# Reshaping a nanobody against ammonia monooxygenase

The starting design is a 122-residue nanobody that rests on its target with all three CDR loops and part of its framework. The target is a bacterial ammonia monooxygenase, possibly just one domain of it.

Target sequence: MTRLLSAVLADYGPGMVAFWCPGCQSNHPIRVGPEGHGASWGYNGNPDKPTFTPSVLIRTGHHIPSQAGKRCWCDANRERVEQGKEPHHFTCDVCHSFVTDGRIQFLSDCTHALAGQTVDLPEWPK

Starting nanobody: EVQLVESGGGLVQPGGSLRLSCAASGFTLRFYYTSWVRQAPGKGLEWIGEIKTDGNINYNPSLKSLVTISRDNSKNTLYLQMNSLRAEDTATYYCTAEYVYSAADSEDYYYWGQGTTVTVSS

Predicted structure:
């Protein structure tokens, strides 16, 4: 049911677009309109070769309620390992990128396999 | 105002089922990575699972057989279905939402609710 603006960019409603991130194996919604909560990105208006400014940063699993600003799941896993326990299956995941003219440049702080690489934005999965 | 409000907690007998809700206001849940976590009395936090913006769901493997996470975008609400409840499932349950902008943006976009308490007791 996803309405595509191009092979690589989806319409996610008023002021929202999304691309498929090959590093996260998930979509990343990007707010490009002025309305709504949170920041919006600059967008070159070209859905075939999108540019978003500034960088796109997604952190998931990072915050623990009651510990906001102090600890994340990565800290909890480090403590488990120090106690001789197996870490949980999940960690703080980071996807940090620049999207320029339809290419995505992943920065080295990404926690996925494409960290440090630049690739073309893929077509939306079927 | 941005809020996440959990509800549906309460007293339930062992073996029972319960569905928790997390209603979001001031922002649209489907644009965020959303999660359920819990904290049993006197214990650390335990991650239950997440639902991503594409609808893909990941669970804590030790809880996967007991829980189901879902999201109703028309109601802007996240759900946690829990089955075959045991005394060790007694906890405060929280929902969270995360969407984090770049380091050039001075603001992290993460939210969590106040929690709803589930007590599993005869």
């Amino acid at each position: 049911m996803t309405r595509l603006l191009s092979a690589v960019l989806a319409d996610y409603g008023p002021g929202m677009v999304a691309f498929w991130c090959p590093g996260c194996q998930s979509n990343h919604p990007i707010r490009v309109g002025p309305e709504g909560h949170g920041a919006s990105w600059g967008y070159n208006g070209n859905p075939d070769k999108p540019t978003f400014t500034p960088s796109v940063l997604i952190r998931t699993g990072h915050h623990i309620p009651s510990q906001a600003g102090k600890r994340c799941w990565c800290d909890a896993n480090r403590e488990r390992v120090e106690q001789g326990k197996e870490p949980h299956h999940f960690t703080c995941d980071v996807c940090h990128s620049f999207v320029t003219d339809g290419r995505i440049q992943f920065l080295s702080d990404c926690t996925h396999a494409l960290a440090g690489q630049t690739v073309d934005l893929p077509e939306w999965p079927k | 105002e941005v809020q996440l409000v959990e509800s549906g907690g309460g007293l339930v007998q062992p073996g029972g089922s319960l569905r928790l809700s997390c209603a979001a206001s001031g922002f649209t849940l489907r644009f965020y990575y959303t999660s359920w976590v819990r904290q049993a009395p006197g214990k650390g936090l335990e991650w239950i699972g997440e639902i991503k913006t594409d609808g893909n769901i990941n669970y804590n493997p030790s809880l996967k057989s007991l829980v189901t996470i879902s999201r109703d975008n028309s109601k802007n609400t996240l759900y946690l279905q829990m089955n075959s409840l045991r005394a060790e499932d007694t906890a405060t349950y929280y929902c969270t939402a995360e969407y984090v902008y770049s380091a050039a943006d001075s603001e992290d976009y993460y939210y969590w609710g106040q929690g709803t308490t589930v007590t599993v007791s005869s």

Residues are numbered sequentially along each chain, not by an antibody scheme. In CDR1, Phe31 lies against the target's Tyr12, Met16 and Pro29. CDR2 hydrogen bonds to the target's Ser26 and Asn27, while CDR3 meets a stretch that includes Arg59, Thr60 and His63. From the framework, Trp47 leans on the target's Trp73 and Phe90.

All structures and outcomes here are computed predictions, and real binding may differ. Each trial makes one replacement in the baseline, the best design so far.

## 1. What does lysine do in place of Asp54?

Lysine at this CDR2 position gives a poorer predicted binder, so the starting design remains the baseline. Asp54 hydrogen bonds to the target's Ser26, uses its backbone to bond to Asn27, and touches Trp20. With lysine, the nanobody cannot be placed reliably, leaving no new contacts to inspect. A long, positive side chain may be ill suited to a spot where a short one accepts a hydrogen bond.

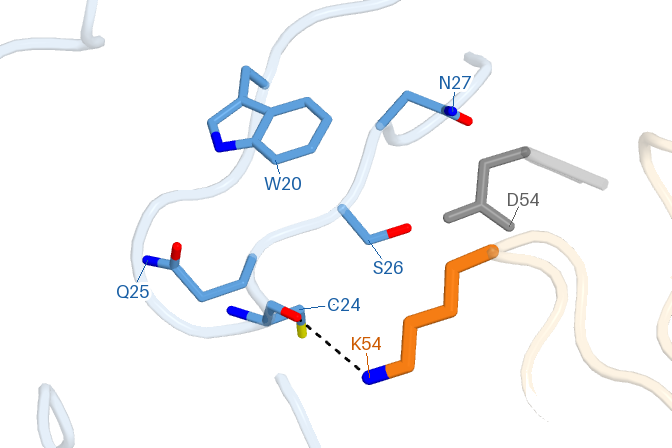
Lysine (orange) in place of Asp54 (gray), with target residues including Trp20, Ser26 and Asn27 in blue. Throughout, dashed lines are the polar contacts of just the one model drawn; only those that persist from model to model count as bonds in the text.

## 2. How does proline fare in place of Gly26?

Proline here in CDR1 leaves predicted binding about the same, and the baseline keeps glycine. Either residue only grazes the target's His37. Elsewhere, the binder's Ser102 gains a hydrogen bond to the target's Leu57 backbone while its Val2 loses touch with His37, changes that may offset each other.

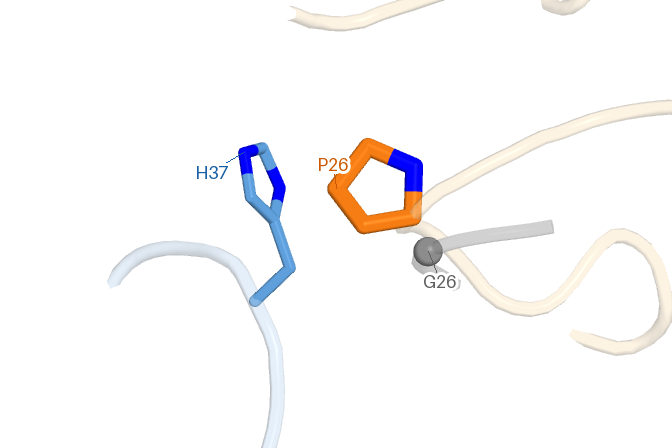
Proline in place of Gly26, beside the target's His37.

## 3. What happens with proline in place of Asp108?

The design with proline at this CDR3 position is a better predicted binder and becomes the baseline. Asp108 forms a salt bridge with the target's Arg59, which proline hardly reaches, and the binder's Trp47 now also meets the target's His89. These contacts do not readily explain the gain. Proline restricts the backbone, so it may steady a useful loop shape.

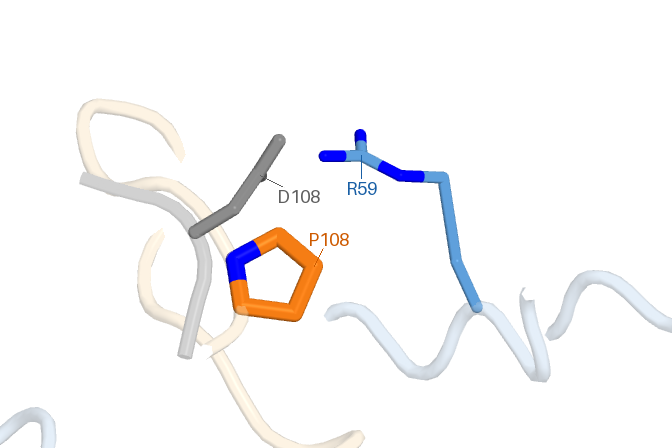
Proline in place of Asp108, near the target's Arg59.

## 4. What about valine in place of Glu98?

Valine near the base of CDR3 makes a better predicted binder and is carried forward. Glu98 hydrogen bonds to the backbone of the target's Gly61, whereas valine has no consistent partner in this prediction. The neighboring Tyr99 gains a hydrogen bond to the target's Pro29 backbone, but the binder's Trp47, Val100 and Tyr110 lose contacts with the target's His89, Arg59 and His63, respectively. One possible explanation is that partly burying glutamate's charge costs more than its hydrogen bond repays.

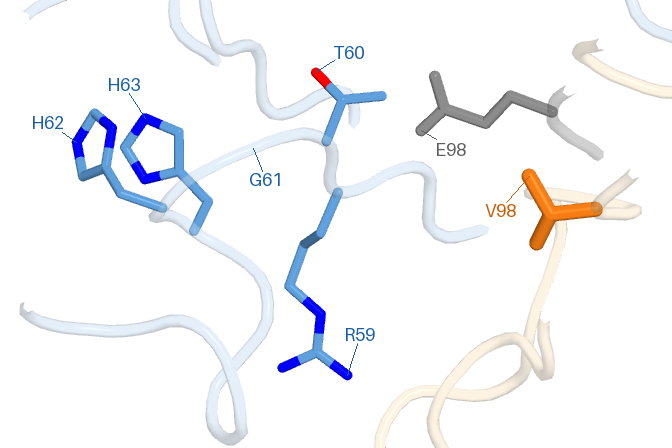
Valine in place of Glu98, with the target's Arg59 through His63.

## 5. What does serine change in place of Tyr101?

With serine at this CDR3 position, the nanobody is a poorer predicted binder, and tyrosine stays. Tyr101 nestles against the target's His28, Pro29 and Ile58 and hydrogen bonds to the Asn27 backbone. Serine offers only a backbone bond to the target's Leu57. The nanobody shifts, picking up other contacts but losing hydrogen bonds from its Asp54 and Tyr99, which suggests that the large ring helps seat it.

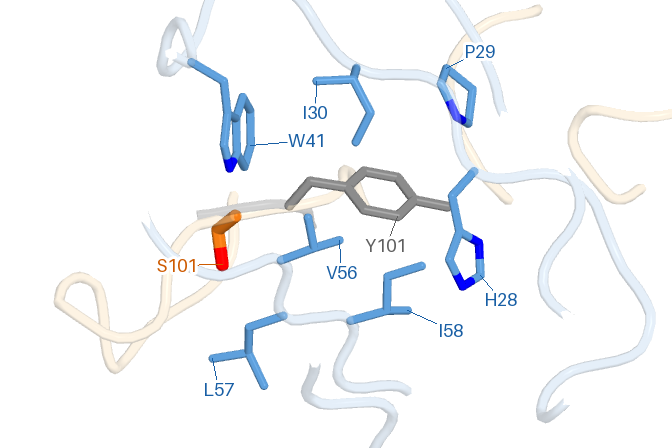
Serine in place of Tyr101, among the target's His28, Pro29, Leu57 and Ile58.

## 6. How does glycine do in place of Asp54?

Glycine here yields a far poorer predicted binder and is dropped. The aspartate touches and hydrogen bonds to the target's Ser26. Glycine still bonds to Ser26 and Asn27 through its backbone, but the nanobody sits differently. Since lysine also does worse, the aspartate side chain itself seems to matter, and glycine's flexibility may further loosen CDR2.

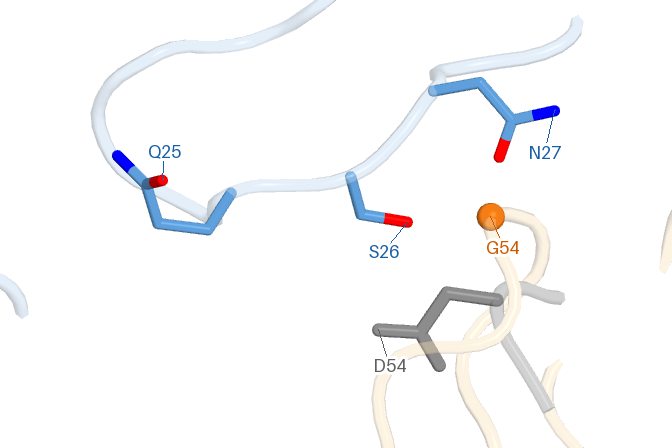
Glycine in place of Asp54, next to the target's Gln25, Ser26 and Asn27.

## 7. What comes of proline in place of Ala103?

This proline in CDR3 produces a better predicted binder, which becomes the baseline. Alanine only skims the target's Trp41, Pro54, Ser55 and Leu57, while proline settles against Ala39, Trp41 and Pro54. Its nonpolar ring probably fills this largely hydrophobic patch more fully than a methyl group can, and may stiffen the loop too.

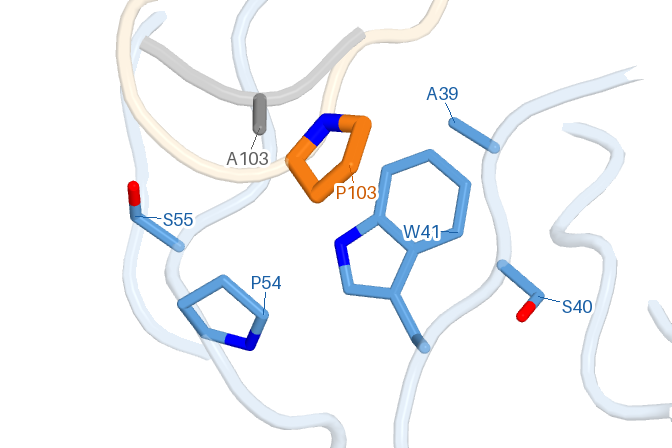
Proline in place of Ala103, with the target's Ala39, Trp41 and Pro54.

## 8. What does leucine do in place of Tyr99?

Leucine at this CDR3 position makes a much poorer predicted binder, so the baseline stands. Tyr99 lies on the target's Pro29 and Trp41 and hydrogen bonds to the backbone at Pro29 and Arg31. No trustworthy arrangement emerges for the leucine design. Leucine is hydrophobic but has neither a flat ring nor a hydroxyl, and the site may need both.

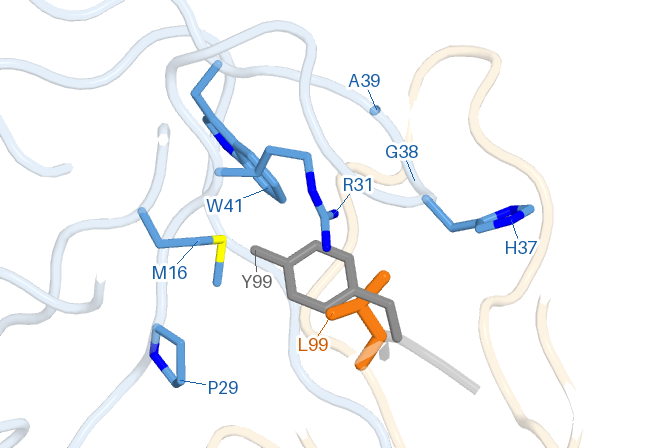
Leucine in place of Tyr99, near the target's Pro29, Arg31 and Trp41.

## 9. What happens with aspartate in place of Tyr101?

The aspartate design is a far poorer predicted binder and is set aside. Where tyrosine covers the target's His28, Pro29 and Ile58 and bonds to Asn27, aspartate leaves the whole nanobody's position uncertain. It fares worse than serine did, plausibly because it both removes the ring and brings a charge to a mostly nonpolar surface.

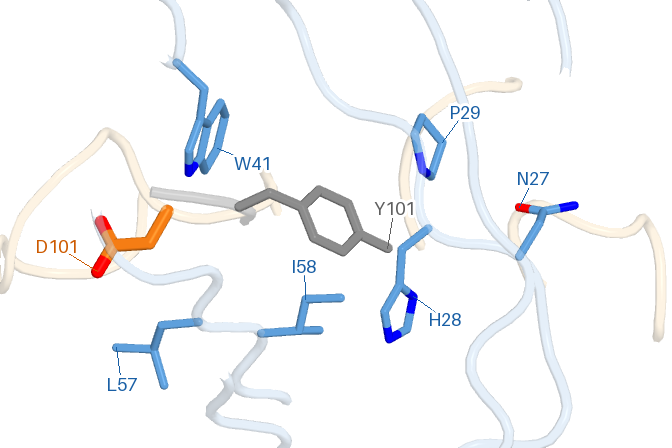
Aspartate in place of Tyr101, with the target's Asn27, His28, Pro29 and Ile58.

## 10. How does methionine fare in place of Phe31?

Methionine here in CDR1 gives a much poorer predicted binder, and phenylalanine is kept. Phe31 spans the target's Tyr12, Met16 and Pro29. Methionine holds on to Met16 and Pro29 but loses Tyr12, which the binder's Arg30 now touches and hydrogen bonds to instead. The penalty is large for so modest a change in contacts, suggesting that a rigid aromatic ring fits in a way a flexible chain cannot.

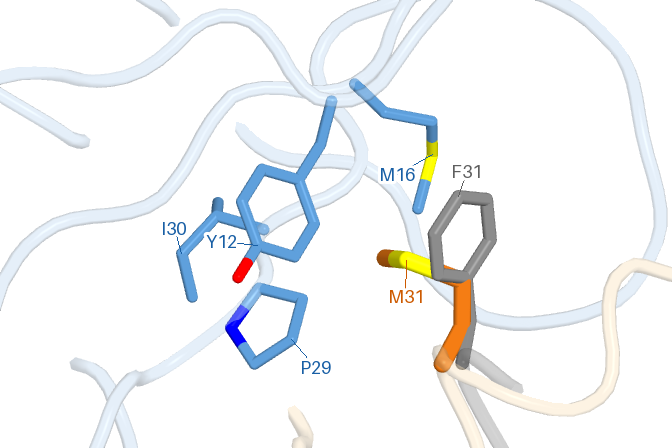
Methionine in place of Phe31, beside the target's Tyr12, Met16 and Pro29.

## 11. What about glutamate in place of Tyr109?

With glutamate at this CDR3 position, the design is a better predicted binder and takes over as the baseline. Tyr109 has no lasting contact with the target, whereas glutamate forms a salt bridge with the target's Arg31. The binder's Ala104 also comes to rest on the target's Pro54. The likely benefit is that an underused position now complements a nearby positive charge.

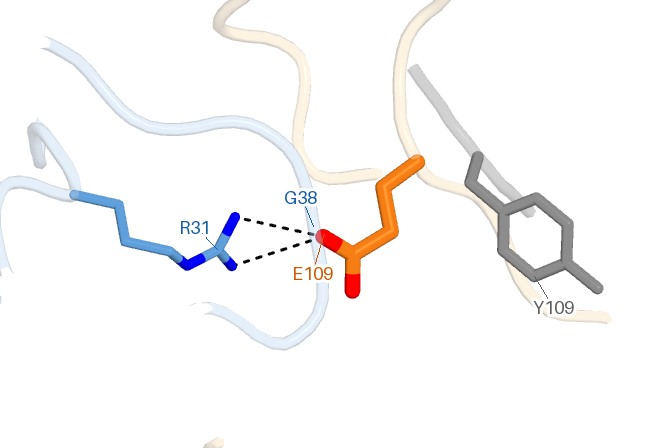
Glutamate in place of Tyr109, with the target's Arg31 and Gly38.

## 12. What does histidine change in place of Val98?

Histidine here makes a comparable predicted binder, so valine stays. In the current baseline valine touches the target's His63, while histidine touches Ile64. The binder's Ser102 and Tyr111 gain hydrogen bonds, but its Tyr99 no longer rests on the target's Pro29. That such different side chains serve about equally fits the idea that shedding glutamate's charge is what matters.

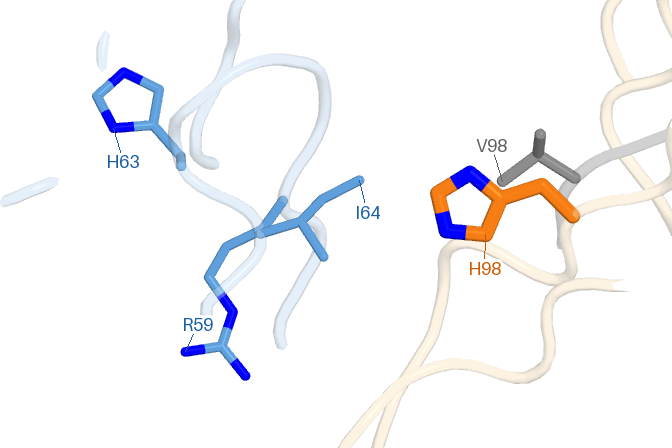
Histidine in place of Val98, near the target's Arg59, His63 and Ile64.

## 13. How does valine do in place of Tyr101?

Valine at this position results in a poorer predicted binder and is not kept. It preserves tyrosine's contacts with the target's Trp41 and Ile58 but loses His28, Pro29 and the hydrogen bond to Asn27. The binder's Asp54, Val100 and Ala104 also lose contacts. Being hydrophobic appears insufficient without tyrosine's reach.

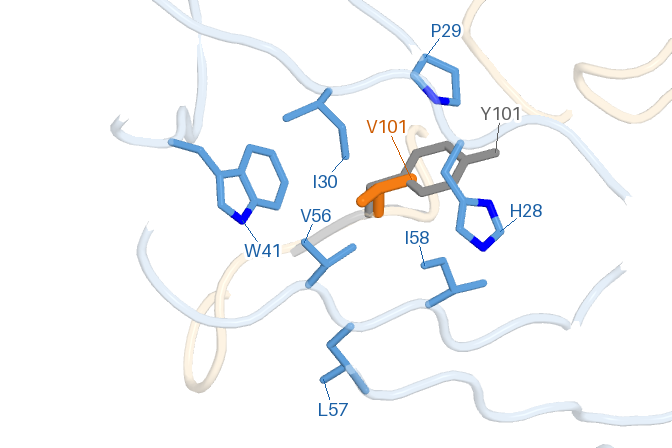
Valine in place of Tyr101, among the target's His28, Pro29, Trp41 and Ile58.

## 14. What comes of isoleucine in place of Ser102?

Predicted binding is essentially unchanged with isoleucine here in CDR3, and the baseline retains serine. Both residues pair with the target's Leu57 through a backbone hydrogen bond. Isoleucine also leans on Leu57, and the binder gains contacts with the target's His37, but its Ala104 loses a backbone bond to the target's Ser55. The main chain seems to do the important work here.

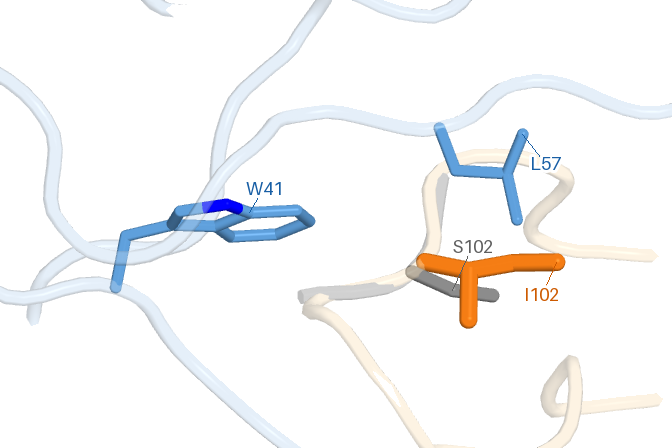
Isoleucine in place of Ser102, beside the target's Trp41 and Leu57.

## 15. What does phenylalanine do in place of Tyr110?

Phenylalanine at this CDR3 position gives a similar predicted binder, leaving the baseline as it is. Tyrosine touches the target's Ala68, and phenylalanine touches neighboring Gln67 instead. The hydroxyl that distinguishes them appears to contribute little.

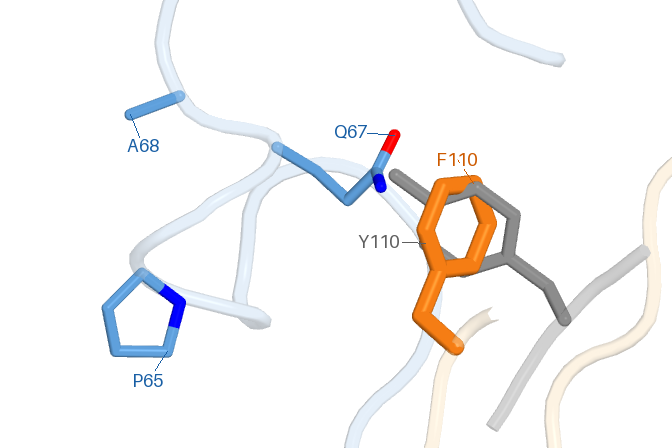
Phenylalanine in place of Tyr110, with the target's Pro65, Gln67 and Ala68.

## The final design and what the target wants

The best design comes from trial 11 and is a far better predicted binder than the start, with a confidently modelled interface. It carries valine in place of Glu98, proline in place of Ala103, proline in place of Asp108 and glutamate in place of Tyr109, all in CDR3.

Final nanobody: EVQLVESGGGLVQPGGSLRLSCAASGFTLRFYYTSWVRQAPGKGLEWIGEIKTDGNINYNPSLKSLVTISRDNSKNTLYLQMNSLRAEDTATYYCTAVYVYSPADSEPEYYWGQGTTVTVSS

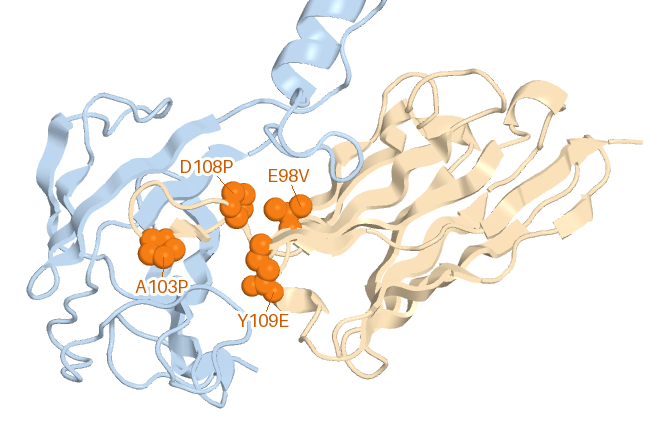
The final complex, with the target pale blue, the binder pale orange and side chains that differ from the start as orange spheres.

The predictions favor a binder that surrounds the target's Pro29 with aromatic rings. The binder's Phe31 extends that cluster to the target's Tyr12 and Met16, while its Tyr99 and Tyr101 reach the target's Trp41 and hydrogen bond to nearby target backbone. In CDR2, they favor aspartate at 54, facing the target's Ser26 and Asn27. The framework's Trp47 and Trp112 add packing, though no trial tests them.

Around that core, the predictions favor proline at binder position 103 against the target's Trp41 and Pro54, proline at 108, and glutamate at 109 opposite the target's Arg31. Position 98 accepts valine or histidine, and 102 and 110 tolerate the replacements tried.

They argue against trading the core rings for nonaromatic side chains, even hydrophobic ones, and against lysine or glycine at 54. They also disfavor the original acidic residues at 98 and 108, even though both make polar contacts with the target.